Student: The target is Glutaredoxin 3, with this sequence: MANVEIYTKETCPYCHRAKALLSSKGVSFQELPIDGNAAKREEMIKRSGRTTVPQIFIDAQHIGGCDDLYALDARGGLDPLLK
The starting antibody Fv, numbered sequentially along each chain, is: VH: QVQLVQSGAEVKKPGASVKVSCKASGYTFTKYGISWVRQAPGQGLEWMGVIDGDDDTIYAQKLQGRVTMTTDTSTSTAYMELRSLRSDDTAVYYCAREDKIIPDVWGQGTTVTVSS VL: DIQMTQSPSSLSASVGDRVTITCRASEDIYNLLSWYQQKPGKAPKLLIYAASKLQTGVPSRFSGSGSGTDFTLTISSLQPEDFATYYCQQTYYTSTFGQGTKLEIK

Tutor: All structures and binding effects discussed here are computed, not measured.

Student: What happens with VH Gly33Leu/VL Ser52Asp?

Tutor: The predicted effect is positive, and this candidate becomes the template. In CDR-H1, Gly33 makes no stable contact, whereas leucine packs against target Thr11, Pro13 and His16. VL position 52 stays off the target either way. Filling that space with a hydrophobic side chain plausibly drives the gain, although the substitutions are not separated. It comes despite a lost salt bridge between VH Glu98 and target Arg17.

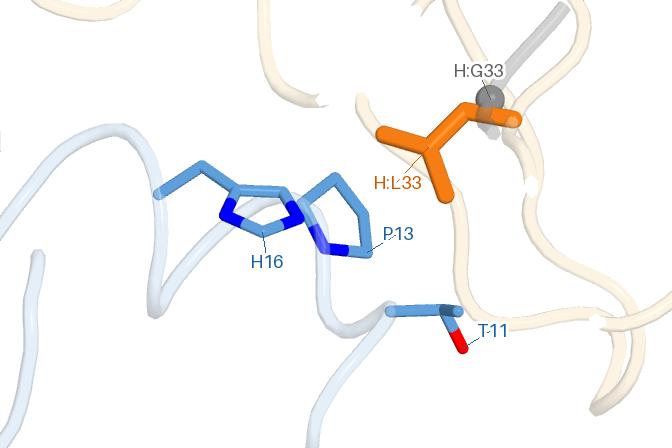
VH Gly33Leu beside target Thr11, Pro13 and His16, with the old side chain gray, the new one orange and target residues blue. Here and below, any dashes link polar atoms that lie close in one sampled model; some don't hold up in repeat predictions, and the text doesn't count them.

Student: And VH Asp54Tyr/VL Tyr93Leu?

Tutor: This pair is predicted to improve binding and is carried forward. VH position 54 gives up a salt bridge to target Lys9 and only grazes Thr11. In CDR-L3, Leu93 loses the tyrosine's hydrogen bond to target Asp67 and its contact with Cys66, but keeps Tyr14 and Tyr70 and adds packing against Arg17. VH Glu98 regains its salt bridge, and VH Asp52 gains a hydrogen bond to target Thr11, which may offset the losses.

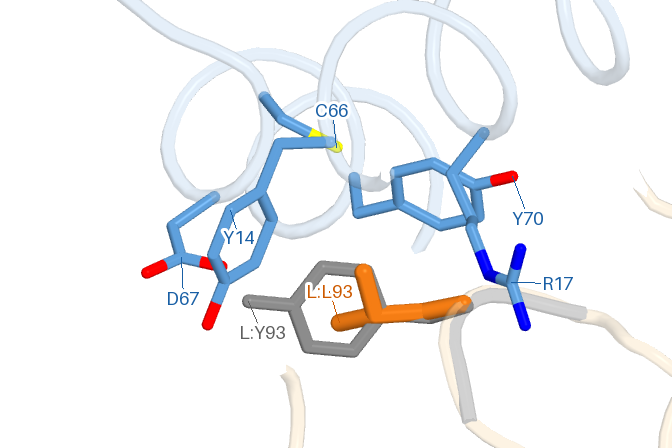
VL Tyr93Leu with target Tyr14, Arg17, Cys66, Asp67 and Tyr70.

Student: What about VH Tyr32Ile/Ile101Val?

Tutor: It is predicted to be neutral, so the template stands. VH Tyr32 has only a glancing contact with target Thr11 to lose. In CDR-H3, valine still reaches target His16 and Arg17, so it seems an adequate, smaller stand-in for isoleucine.

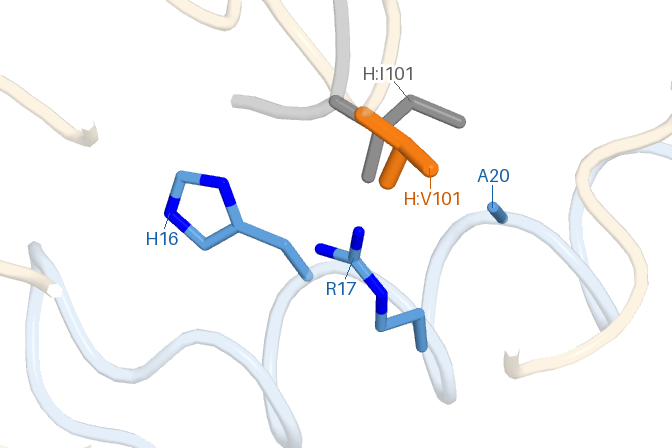
VH Ile101Val with target His16, Arg17 and Ala20.

Student: How does VH Thr57Ser/VL Tyr30Phe fare?

Tutor: It scores below the template. VH position 57 skims the target with either residue. In CDR-L1, however, removing Tyr30's hydroxyl eliminates hydrogen bonds to target Lys25 and Asp73, and the ring now packs only against Leu21 and Lys25. That is the likelier cause, since a hydroxyl can donate and accept hydrogen bonds between these charged residues.

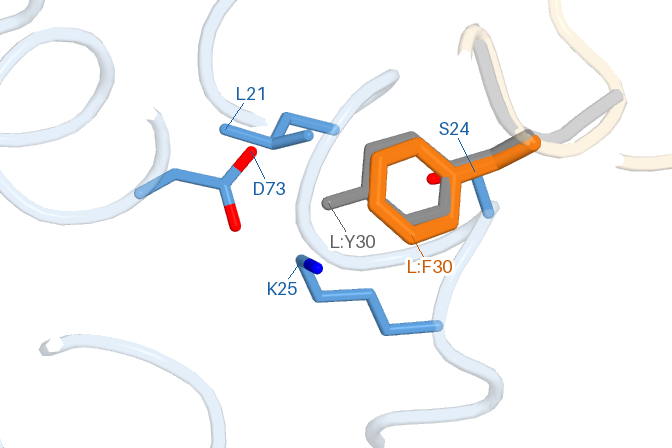
VL Tyr30Phe with target Leu21, Ser24, Lys25 and Asp73.

Student: What does VL Asn31Gly/Thr91Gln do?

Tutor: The predicted effect is strongly negative. In the template, VL Asn31 rests against target Ser24, and VL Thr91 brushes Arg17 and Tyr70. The candidate has no reliable modelled placement, so there are no new contacts to interpret. Glycine might loosen its loop, or glutamine might crowd the interface.

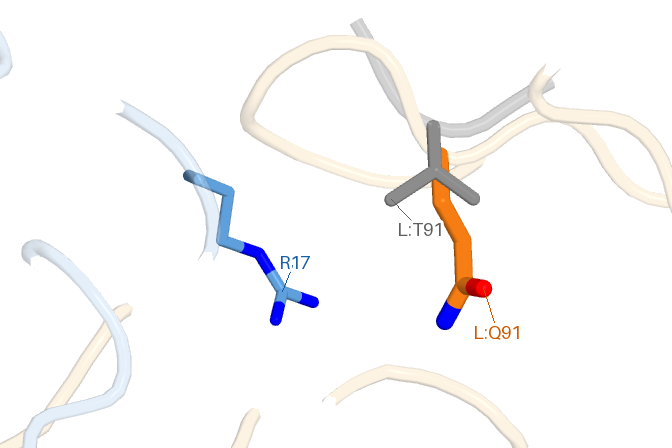
VL Thr91Gln near target Arg17.

Student: And VH Tyr54His/VL Leu32Phe?

Tutor: That is far inferior by the score. VH His54 stays peripheral, like the tyrosine. VL Phe32 adds target Leu21 to the leucine's contacts with Ala20 and Ser24, but its VL neighbors suffer: Tyr30 loses packing with target Lys25, Asn31 with Ser24, and Tyr92 with Leu21. The larger ring may be displacing them from this helix.

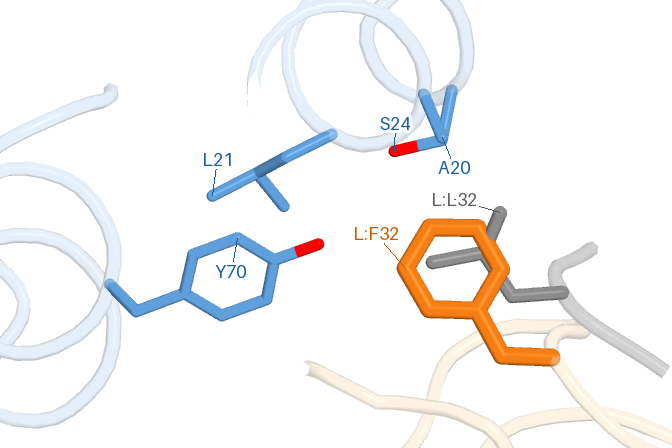
VL Leu32Phe with target Ala20, Leu21, Ser24 and Tyr70.

Student: What about VH Pro103Leu/VL Leu93Phe?

Tutor: This is predicted to be beneficial and becomes the template. VL Phe93 keeps the leucine's contacts with target Tyr14, Arg17 and Tyr70, including the backbone hydrogen bond to Arg17, and also reaches Cys66. An aromatic ring plausibly fills this tyrosine-lined patch better. Meanwhile, VH Ile101 gains packing with target Ala20, and the VH Thr57 backbone bonds to Tyr14. VH position 103 has no stable target contact, but could contribute through loop shape.

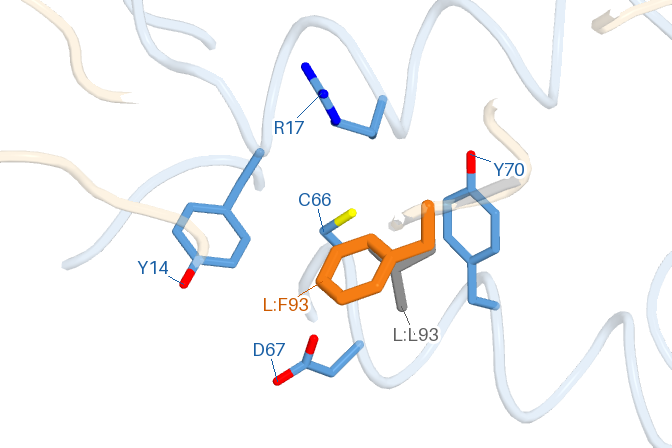
VL Leu93Phe with target Tyr14, Arg17, Cys66, Asp67 and Tyr70.

Student: How does VH Leu33Asn/VL Tyr92Thr compare?

Tutor: It scores far below the template. VH Asn33 forms a hydrogen bond to the backbone of target Thr11 but abandons Pro13 and His16. VL Thr92 retains only target Tyr70, losing the tyrosine's packing with Leu21 and hydrogen bond to Asp73. Both sites lose coverage, so either could be responsible.

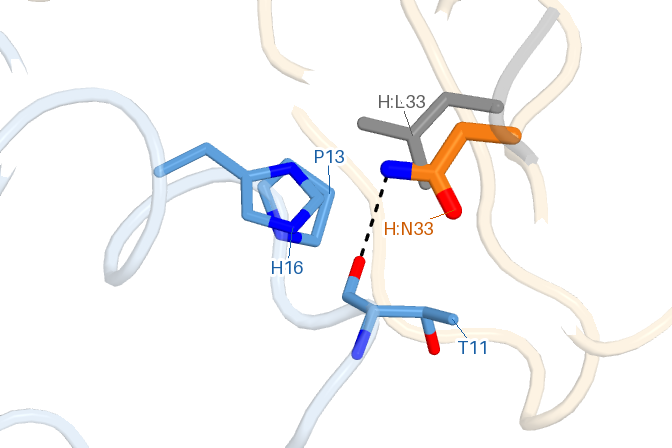
VH Leu33Asn with target Thr11, Pro13 and His16.

Student: What of VH Tyr54Arg/VL Phe93Ser?

Tutor: It is predicted to impair binding severely, and the modelled complex is too uncertain to read. Serine is too small to replace VL Phe93's packing across four target residues. Arginine also puts a positive charge where the original VH Asp54 paired with target Lys9. Both explanations are conjecture.

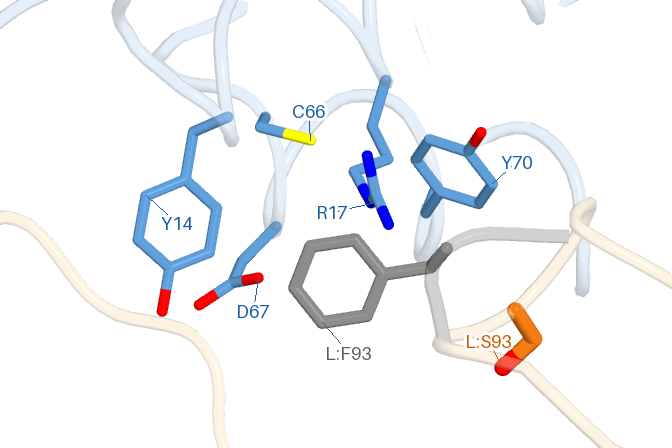
VL Phe93Ser with target Tyr14, Arg17, Cys66, Asp67 and Tyr70.

Student: And VH Leu33Asn/VL Phe93Tyr?

Tutor: The predicted effect is sharply negative. VL Tyr93 recovers the hydrogen bond to target Asp67 but loses packing against Arg17. VH Asn33 keeps only a bond to the Thr11 backbone in place of leucine's packing. Two new hydrogen bonds apparently cannot repay the lost nonpolar contact.

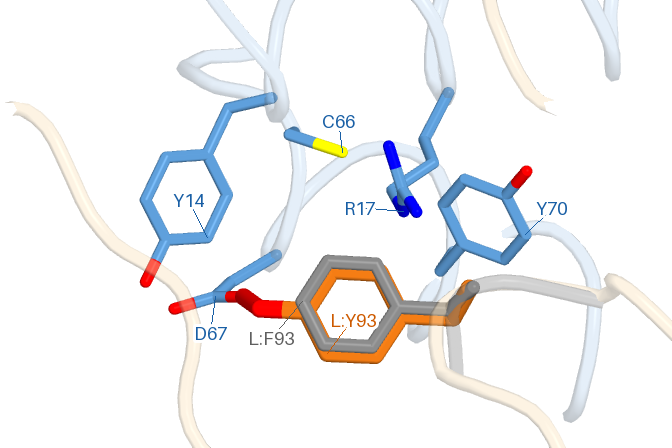
VL Phe93Tyr with target Tyr14, Arg17, Cys66, Asp67 and Tyr70.

Student: What happens with VH Leu33Ile/Lys100Arg?

Tutor: This candidate is far inferior by the score. VH Ile33 touches the same three target residues as leucine, and VH Arg100, like lysine, only grazes His16. VH Ile101 loses target Ala20, but the contacts do not explain so large a drop. Even chemically conservative substitutions can be costly.

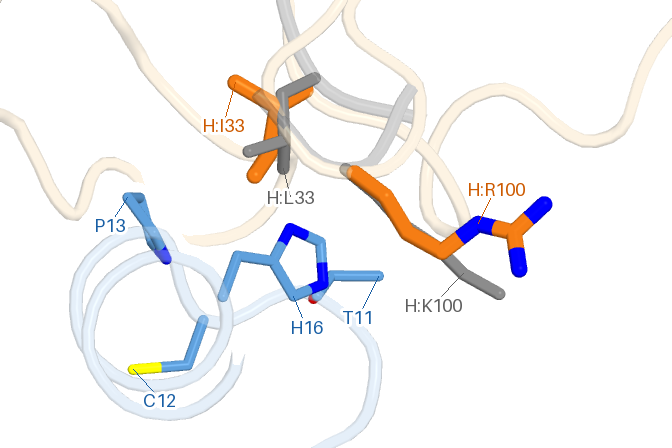
VH Leu33Ile/Lys100Arg with target Thr11, Cys12, Pro13 and His16.

Student: What about VH Asp52Ser/VL Tyr92Val?

Tutor: It is predicted to be highly deleterious. In CDR-H2, Ser52 keeps target Thr11 but loses Pro13. VL Val92 packs against target Tyr70 and gains a backbone hydrogen bond to it, yet reaches neither Leu21 nor Asp73. Both replacements look too short to span their sites.

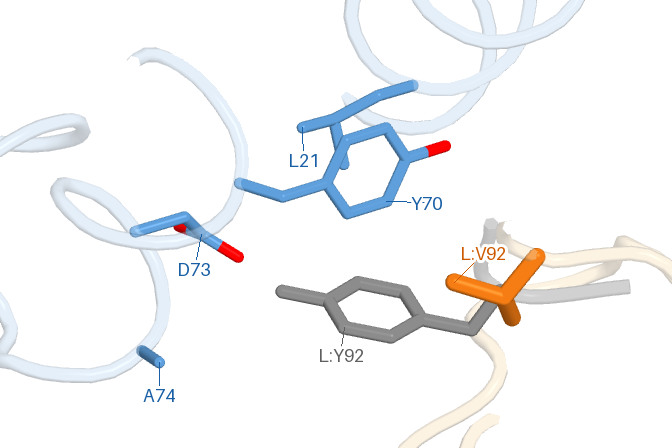
VL Tyr92Val with target Leu21, Tyr70, Asp73 and Ala74.

Student: And VH Leu33Asn/Asp52Ala?

Tutor: It scores well below the template. VH Asn33 again trades packing for a bond to the target Thr11 backbone, while VH Ala52 touches only Thr11. Both let go of target Pro13, and new contact there from VH Val50 seems insufficient. Asn33 accompanies a large drop each time, which implicates it without isolating it.

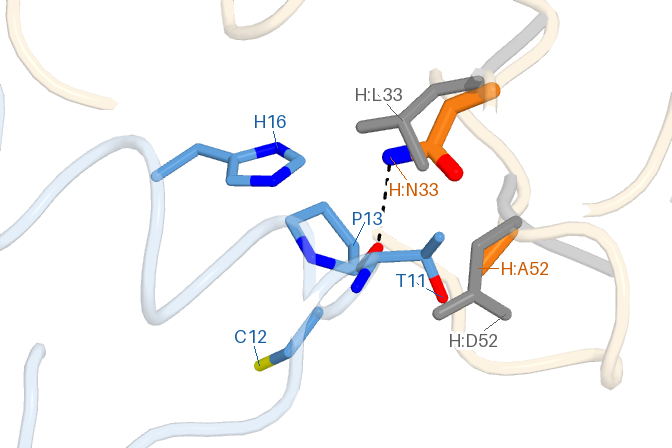
VH Leu33Asn/Asp52Ala with target Thr11, Cys12, Pro13 and His16.

Student: How does VL Tyr92Leu/Phe93Tyr do?

Tutor: It is predicted to impair binding greatly. Like valine, VL Leu92 holds target Tyr70 but loses Leu21 and Asp73, suggesting that aliphatic bulk cannot replace the tyrosine's reach and hydroxyl. VL Tyr93 gives up packing against target Arg17, this time without bonding to Asp67.

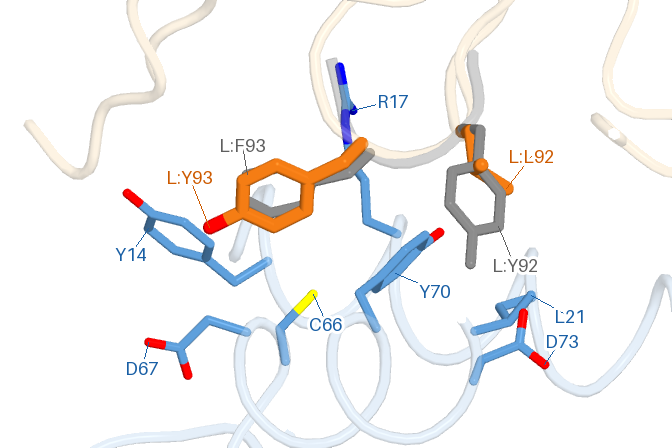
VL Tyr92Leu/Phe93Tyr with target Tyr14, Arg17, Leu21, Cys66, Asp67, Tyr70 and Asp73.

Student: What does VH Lys31Asp/Leu33Glu do?

Tutor: The predicted effect is negative. VH Glu33 keeps target Pro13 and forms hydrogen bonds to His16 and the Cys12 backbone, but loses packing against Thr11 and His16. Partly burying a charge may cost more than those bonds return. VH Asp31 loses the lysine's light contact with target Glu10 and may be repelled by it.

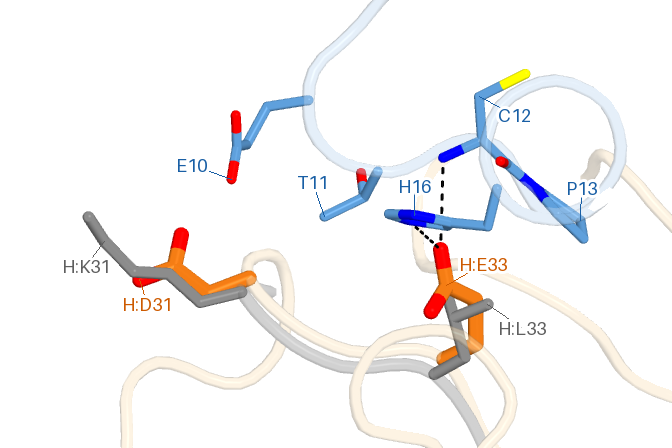
VH Lys31Asp/Leu33Glu with target Glu10, Thr11, Cys12, Pro13 and His16.

Student: Which design is best overall?

Tutor: The template carrying VH Gly33Leu/Asp54Tyr/Pro103Leu and VL Ser52Asp/Tyr93Phe. It scores far above the starting Fv, with a confidently modelled interface. Its sequence is: VH: QVQLVQSGAEVKKPGASVKVSCKASGYTFTKYLISWVRQAPGQGLEWMGVIDGYDDTIYAQKLQGRVTMTTDTSTSTAYMELRSLRSDDTAVYYCAREDKIILDVWGQGTTVTVSS VL: DIQMTQSPSSLSASVGDRVTITCRASEDIYNLLSWYQQKPGKAPKLLIYAADKLQTGVPSRFSGSGSGTDFTLTISSLQPEDFATYYCQQTYFTSTFGQGTKLEIK

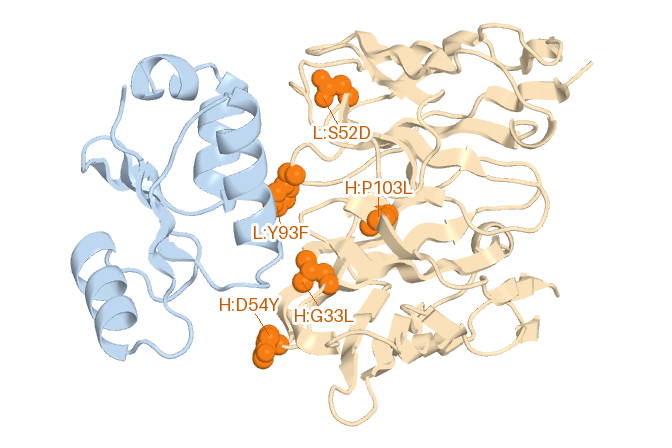
The final complex, with the target pale blue, the binder pale orange and side chains that differ from the start as orange spheres.

Student: So what does this target want from a binder?

Tutor: The predictions favor close packing around target Pro13 and the helix that follows. VH Leu33 covers Thr11, Pro13 and His16, supported at Pro13 by VH Asp52, Asp56 and Ile58. Target Arg17 takes a salt bridge from VH Glu98 and aliphatic packing from VH Ile101, where valine seems tolerable.

On VL, they favor phenylalanine at 93 between target Tyr14 and Tyr70, leucine at 32 against Ala20 and Ser24, and tyrosines at 30 and 92, whose rings cover Leu21 while their hydroxyls reach Asp73.

Although the substitutions all come in pairs, the pattern argues against polar residues at VH 33, shorter side chains at VH 52 or VL 92, extra bulk at VL 32, and removing the VL Tyr30 hydroxyl. Above all, the predictions discourage trading broad packing for an isolated hydrogen bond.